# Antibody changes against a Lar family restriction alleviation protein

The target was a Lar family restriction alleviation protein from Acutalibacter, or possibly one domain of it.

Target sequence: MVELKSCPFCGGKAVVKTSSNSVDHCGLFSQLHSVSCSKCGATTSKTYKSEFRRDIDGFHVIHDGYEEAATDWNRRATE

Starting antibody Fv, with heavy (HC) and light (LC) chains each numbered sequentially: VH: DVQLQESGPSLVKPSQTLSLTCSVTGDSISSDDWSWIRKFPGNRLEYMGYVNDEDRAYYNPSLKSRISITRDTSKNQYYLDLNSVTTEDTATYYCANGDLDYWGQGTLVTVSA VL: DIVLTQSPATLSVTPGNSVSLSCRASQSIYTFLHWYQQKSHESPRLLIKYADQLESGIPSRFSGSGSGTDFTLSINSVETEDFGMYFCQQVFGIIHTFGGGTKLEIK

Structure prediction before any mutation:
């Protein structure tokens, strides 16, 4: 798991927010992610999508949007 | 409002089959997954398995083919059968929907000679 | 099997203080973790879905965080009705296993 850097604006703790659980007609499970500062509310302007397919062995990851959101946040924090 | 209620015997002898019924009201069982969960003395929870909207069932490997979960959409009920019970199967049994956001009240089943 | 380890086993707290409960998975389950509360003689009550999504009707003093293998349930300003058992559950695998629970009790 990618660790989130502190907020570049106030130094507060950053958290990933996950929302919007959806399943399409083909069994694709999707979630949306963003990162925000718990102190000042600064947030990534983009949301990132995770995609999973359910089969007989459980969920299989297609795309990990959670990690993308964390990476994007950390890039902005170093700039 | 979706409501679930477990029914069946409270006492079962070792080596017999434990059979429980979950009656669902307030929604049709045809379009969701339906689960059985049990709570042992000592507060450990075990997910036993579920039956899906295509009548396929999926079981905890710890129960090894002793378990059967079936449904009857015309009665809006689904069922648990657990074969060859022992005293270690003594637990409170819960029915719940697939997302476990609706639970029955639970029924204590004691396995004793 | 995906094993969930909850810690501590028991947590004593004075009402008004805040607490955090830990759940660790034996492999990555991404965000596929739910939290439940169970009070004496009641059925489990779903609090948090998918690591951080608060269920409708659950007080905002409850929150969840984490992804991968490490997850936390936080309760800000514990109230007397919050005492009881707390369970995490993974829903990533085909069989949705539970953690061993944390008992939250009055100090």
């Amino acid at each position: 798991m990618v660790e989130l850097k502190s907020c570049p604006f106030c130094g507060g703790k950053a958290v990933v927010k996950t929302s919007s659980n959806s399943v399409d007609h083909c069994g694709l499970f999707s979630q949306l992610h963003s990162v925000s500062c718990s102190k000042c509310g600064a947030t990534t302007s983009k949301t990132y999508k995770s995609e999973f397919r359910r089969d007989i062995d459980g969920f299989h990851v297609i795309h990990d949007g959670y990690e993308e959101a964390a990476t994007d946040w950390n890039r902005r924090a170093t700039e | 409002d979706v409501q679930l209620q477990e029914s069946g015997p409270s006492l079962v002898k070792p080596s017999q089959t434990l059979s429980l019924t979950c009656s669902v009201t307030g929604d049709s069982i045809s379009s969701d997954d339906w689960s059985w969960i049990r709570k042992f003395p000592g507060n450990r929870l075990e997910y036993m398995g579920y039956v899906n909207d295509e009548d396929r069932a999926y079981y905890n490997p710890s129960l090894k083919s002793r378990i059967s979960i079936t449904r009857d959409t015309s009665k809006n009920q689904y069922y648990l059968d657990l074969n060859s019970v022992t005293t270690e199967d003594t637990a409170t049994y819960y029915c719940a929907n697939g997302d476990l956001d609706y639970w029955g009240q639970g029924t204590l089943v004691t396995v004793s000679a | 099997d995906i094993v969930l380890t909850q810690s501590p086993a028991t947590l004593s707290v004075t009402p008004g203080n805040s607490v955090s409960l830990s759940c660790r998975a034996s492999q990555s389950i991404y965000t596929f973790l739910h939290w439940y509360q169970q009070k004496s003689h009641e059925s489990p009550r779903l609090l948090i879905k998918y690591a951080d999504q608060l269920e409708s009707g659950i007080p905002s003093r409850f929150s969840g965080s984490g992804s991968g293998t490490d997850f936390t349930l936080s309760i800000n300003s514990v109230e007397t009705e919050d005492f009881g058992m707390y369970f995490c559950q993974q829903v990533f695998g085909i069989i949705h296993t539970f953690g061993g629970g944390t008992k939250l009790e009055i100090k």

Every structure and binding outcome here is a computer model's prediction rather than a measurement.

## The light-chain loops

The first candidate combined LC Y30M with LC Y50F and was a poorer predicted binder than its parent, the starting antibody. LC Y30, in CDR-L1, had rested against target F52, V61 and D64, while LC Y50, in CDR-L2, lay against target N21 and F29. Methionine gives up a flat ring and phenylalanine a hydroxyl. Either loss might have mattered, but the model could not place this candidate reliably.

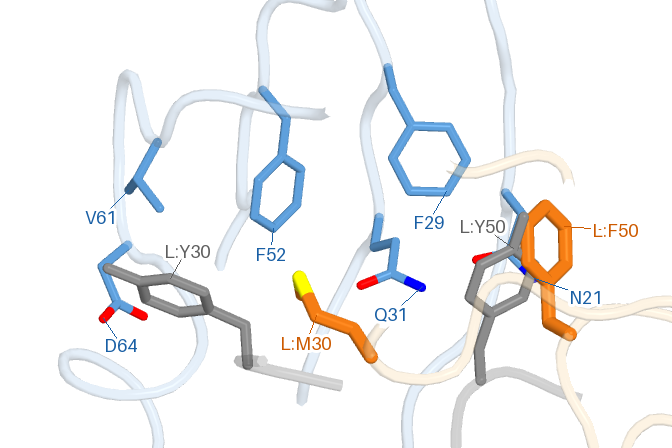
LC Y30M and Y50F near target N21, F29, F52, V61 and D64, with old side chains in gray, new ones in orange and target residues in blue. The close-ups each come from a single predicted structure, whose polar contacts are dashed; the discussion ignores those that don't recur across predictions.

LC Y30W with LC Q53S also gave a poorer predicted binder. Tryptophan is aromatic but bulkier than tyrosine, and serine may have been too short to keep the hydrogen bond from LC Q53 to target N21. With the pose uncertain, neither explanation could be checked.

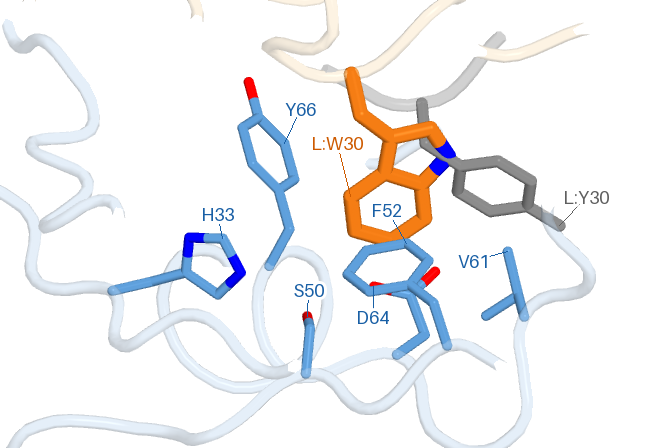
LC Y30W among target H33, F52, V61, D64 and Y66.

Pairing LC Y30R with LC I94Q made for a poorer predicted binder too. LC I94, in CDR-L3, had leaned on target I56 and D57. Both changes put polar groups beside partly hydrophobic surfaces, a plausible cost, though again no trustworthy pose emerged.

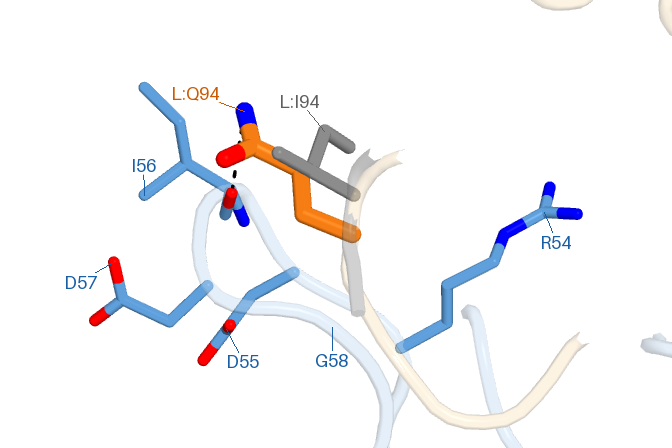
LC I94Q beside the target loop containing I56 and D57.

## The target loop from R54 to F59

HC Y58N together with LC I94M produced a better predicted binder, which became the parent. LC M94 met target I56 and D57 just as isoleucine had, and HC position 58, in CDR-H2, only grazed target I56 before and after. The contacts therefore did not explain the gain. Flexible methionine may have fitted the loop more comfortably, but neither change was tested alone.

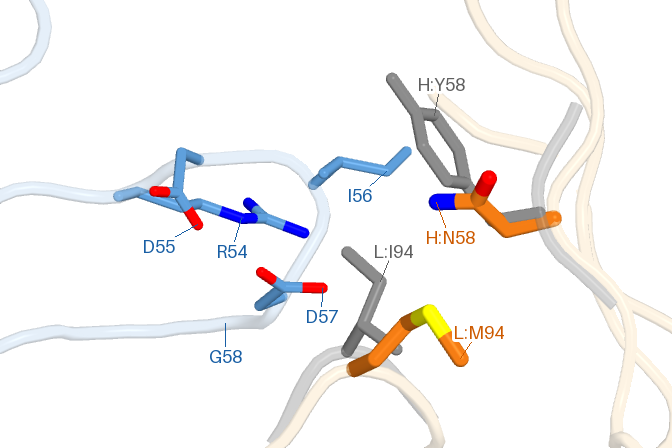
LC I94M and HC Y58N near target I56 and D57.

With HC G98L, the candidate was neither a better nor a poorer predicted binder, and the parent stayed. The glycine, in CDR-H3, had made no lasting contact, and leucine merely brushed target R54. Elsewhere, LC D52 stopped resting against target T18.

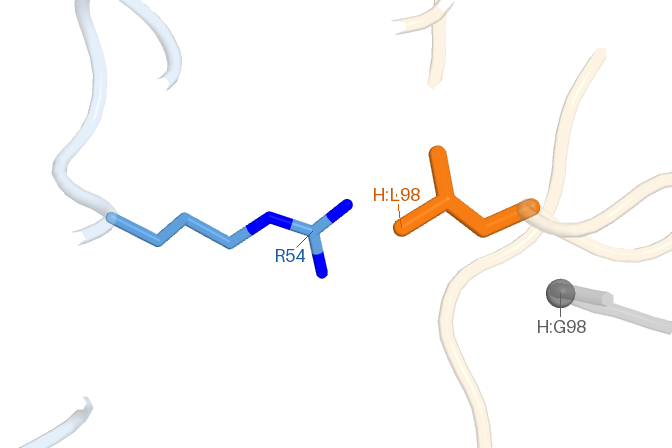
HC G98L beside target R54.

## The aromatic patch and its rim

A candidate carrying LC F32V, D52T and G93D was a far poorer predicted binder, and could not be positioned with confidence. LC F32 had nestled among target F29, F52 and F59, a group of rings that valine is probably too small to cover. LC D52 had hydrogen-bonded to the backbone of target T18, and the new LC D93 put a negative charge where glycine had skimmed target D57 and G58. Any of these could have contributed.

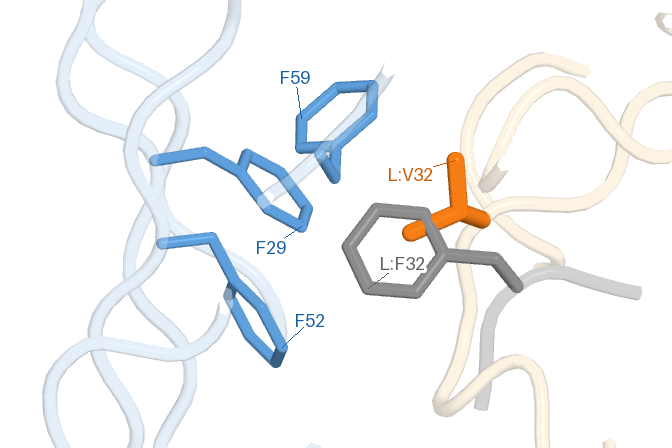
LC F32V with target F29, F52 and F59.

LC Y30P and F92P together yielded a poorer predicted binder, with no dependable pose. Besides LC Y30, this removed LC F92, which had pressed against target F52 and F59 and formed a backbone-to-backbone hydrogen bond with the latter. Proline lacks both an aromatic ring and a backbone NH, so it may have disturbed packing and loop shape alike.

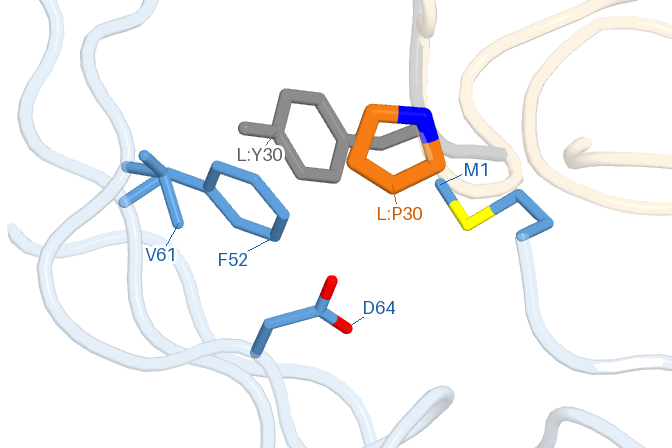
LC Y30P, laid onto the parent's pose, near target F52, V61 and D64.

LC T31A alone made a better predicted binder and was carried forward. Threonine had hydrogen-bonded to target Q31 and lain against target Y66. Alanine instead touched target T18 and bonded to target Q31 through its backbone.

Its neighbors shifted as well. LC Y30 gained a hydrogen bond to target D64 and contact with target Y66, and LC F32 reached target Q31. In exchange, LC F32 left target F29, and LC D52 lost its hold on target T18. The smaller side chain apparently let CDR-L1 settle into a more favorable position.

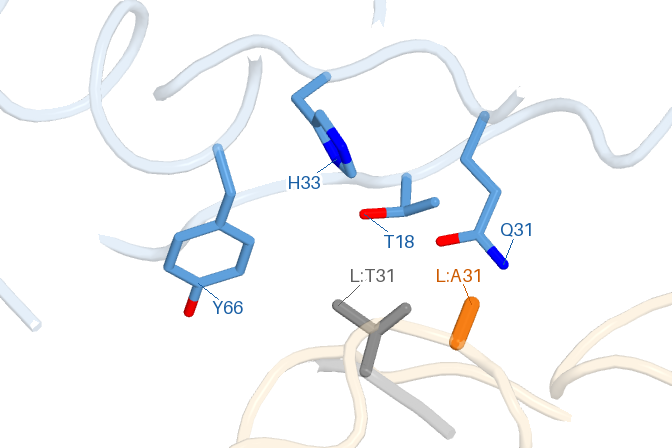
LC T31A with target T18, Q31, H33 and Y66.

Combining LC S28D with LC F92Y gave a far poorer predicted binder. LC S28 had sat against target M1, so aspartate brought a charge to a greasy neighbor. Tyrosine kept the ring at LC position 92 but added a hydroxyl, which may have been hard to accommodate near target F52 and F59. The pose was too uncertain to separate these possibilities.

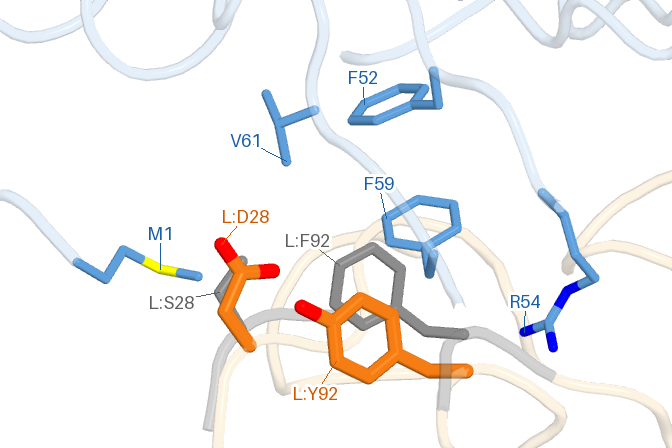
LC F92Y and S28D with target M1, F52, F59 and V61.

## Around the CDR3 loops and CDR-L1

HC G98L, LC V91G and LC I95P together made a better predicted binder, the new parent. HC L98 now rested against target R54. LC position 91 still only brushed target F59, and LC position 95 stayed clear of the target. Further off, HC N58 gained a hydrogen bond to target D57, and LC F32 returned to target F29.

Because HC G98L alone had made no clear difference, the LC changes probably mattered, by themselves or in concert with it. Glycine permits unusual backbone angles and proline restricts them, so they may have reshaped CDR-L3.

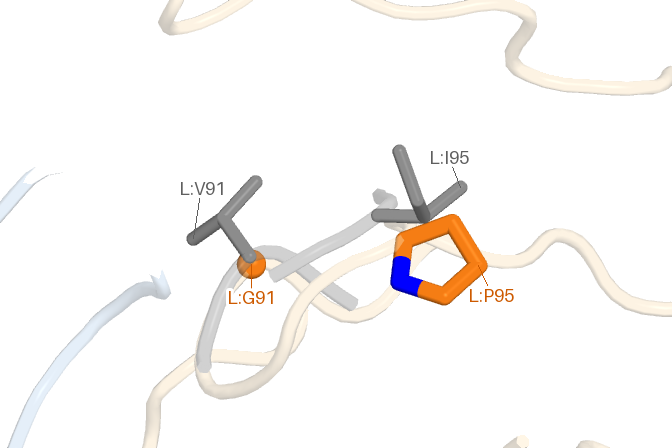
LC V91G and I95P, with no target residue close enough to be drawn.

The candidate with HC N52H, HC A57T and LC Y30H was a poorer predicted binder. Both HC positions stayed at the fringe of target I56. LC H30 kept target F52 and V61, but lost the contacts with target D64 and Y66, hydrogen bond included. LC S67, in the framework, traded a hydrogen bond to target T18 for contact with target Y66. Histidine's shorter reach was a likely cause, though it was not isolated.

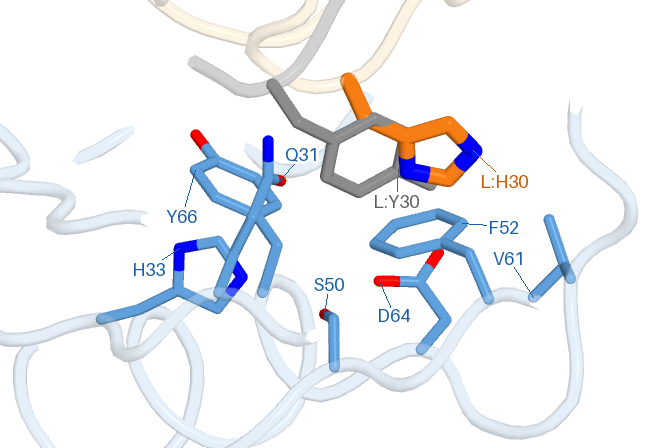
LC Y30H with target F52, V61, D64 and Y66.

LC G93K left an equally good predicted binder and was not kept. Where glycine had made no lasting contact, lysine hydrogen-bonded to the backbone of target F59. LC M94 added a backbone hydrogen bond with target D57 and HC N58 met target I56, but LC F92 slipped off target V61. The lost packing may have offset the gains.

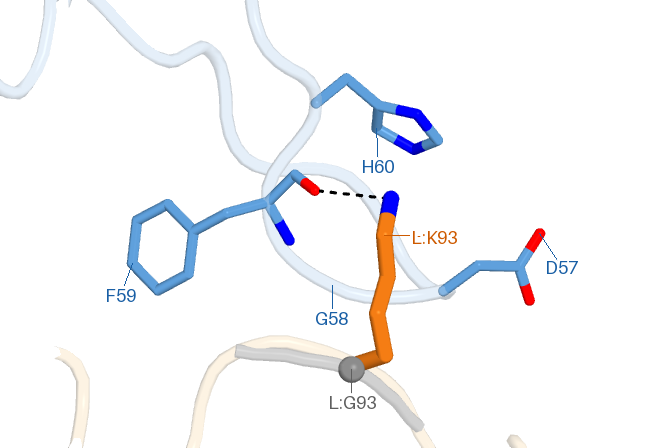
LC G93K beside target D57, G58, F59 and H60.

## The edges near target N21 and R54

LC Y50R likewise gave a comparable predicted binder, so tyrosine stayed. The ring had lain against target F29, whereas arginine lay against target N21. This edge seemed to accept either long side chain.

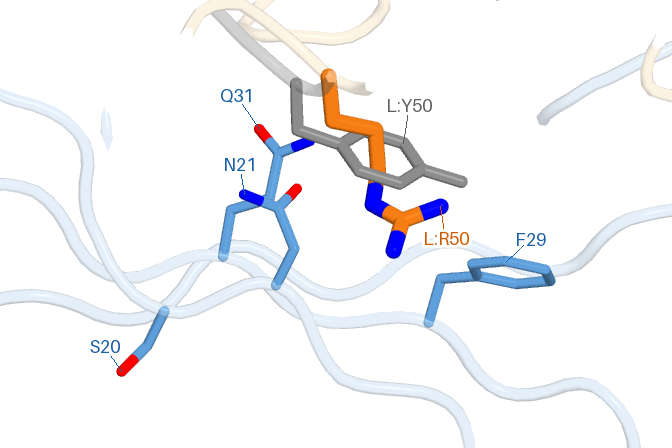
LC Y50R near target N21 and F29.

With HC L98D and LC Q53T, the candidate was about as good a predicted binder as the parent, which was retained. HC D98 formed a salt bridge with target R54, but HC D99 lost its own, so the arginine had simply switched partners. LC T53 gave up only a faint contact with target N21.

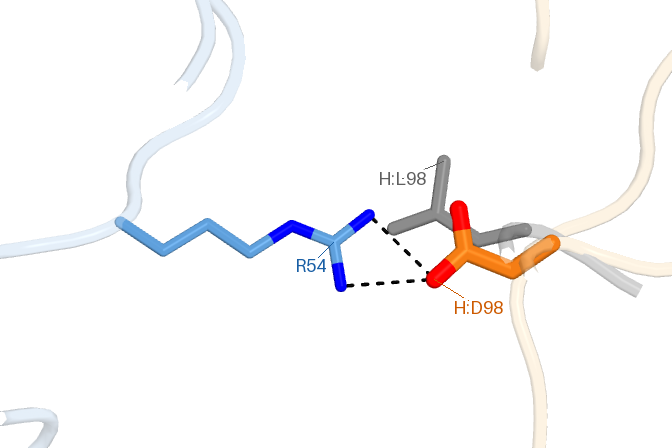
HC L98D beside target R54.

## Beside target Q31 and F59

LC A31T with LC G91A was a far poorer predicted binder. Threonine recovered its old contacts with target Q31 and Y66. Meanwhile, LC Y30 lost its hydrogen bond to target D64 and its contact with target Y66, and LC F32 lost target Q31. These were the very contacts that had arrived with alanine, which pointed to LC position 31. LC A91, like glycine, only grazed target F59, but an effect on loop shape could not be excluded.

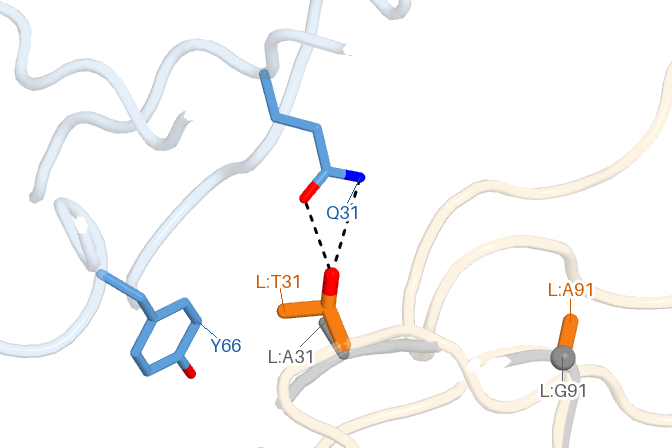
LC A31T and G91A near target Q31 and Y66, with the parent laid onto the new pose.

## The interface as a whole

The best design carried HC Y58N and G98L with LC T31A, V91G, I94M and I95P. It was a far better predicted binder than the starting antibody, although its modelled interface was only moderately confident.

Final sequence: VH: DVQLQESGPSLVKPSQTLSLTCSVTGDSISSDDWSWIRKFPGNRLEYMGYVNDEDRANYNPSLKSRISITRDTSKNQYYLDLNSVTTEDTATYYCANLDLDYWGQGTLVTVSA VL: DIVLTQSPATLSVTPGNSVSLSCRASQSIYAFLHWYQQKSHESPRLLIKYADQLESGIPSRFSGSGSGTDFTLSINSVETEDFGMYFCQQGFGMPHTFGGGTKLEIK

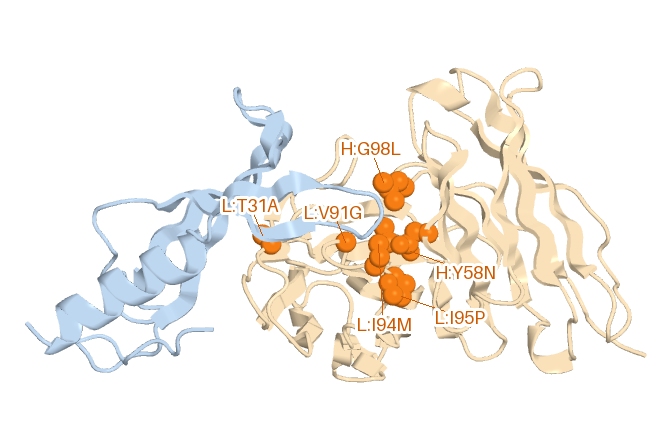
The final complex, with the target in pale blue, the antibody in pale orange and side chains that differ from the start as orange spheres.

The predictions favored aromatic cover for target F29, F52, F59 and V61, supplied chiefly by LC F32, F92 and Y30. Tyrosine suited LC position 30 because it could also reach target D64 and Y66, and the clearest single preference was for alanine over threonine next door at LC position 31.

Along the target loop, the favored design had LC M94 against target D57, with LC G91 and P95 possibly shaping CDR-L3. HC Y50 and N58 hydrogen-bonded to the backbone of target I56, and HC N58 also to target D57. HC D99 supplied an acidic partner for target R54, with HC L98 alongside.

The predictions argued against replacing the rings at LC positions 30, 32 and 92, although those replacements always came with other changes. They offered little reward for a second acid near target R54, or for positive charge at LC positions 50 and 93.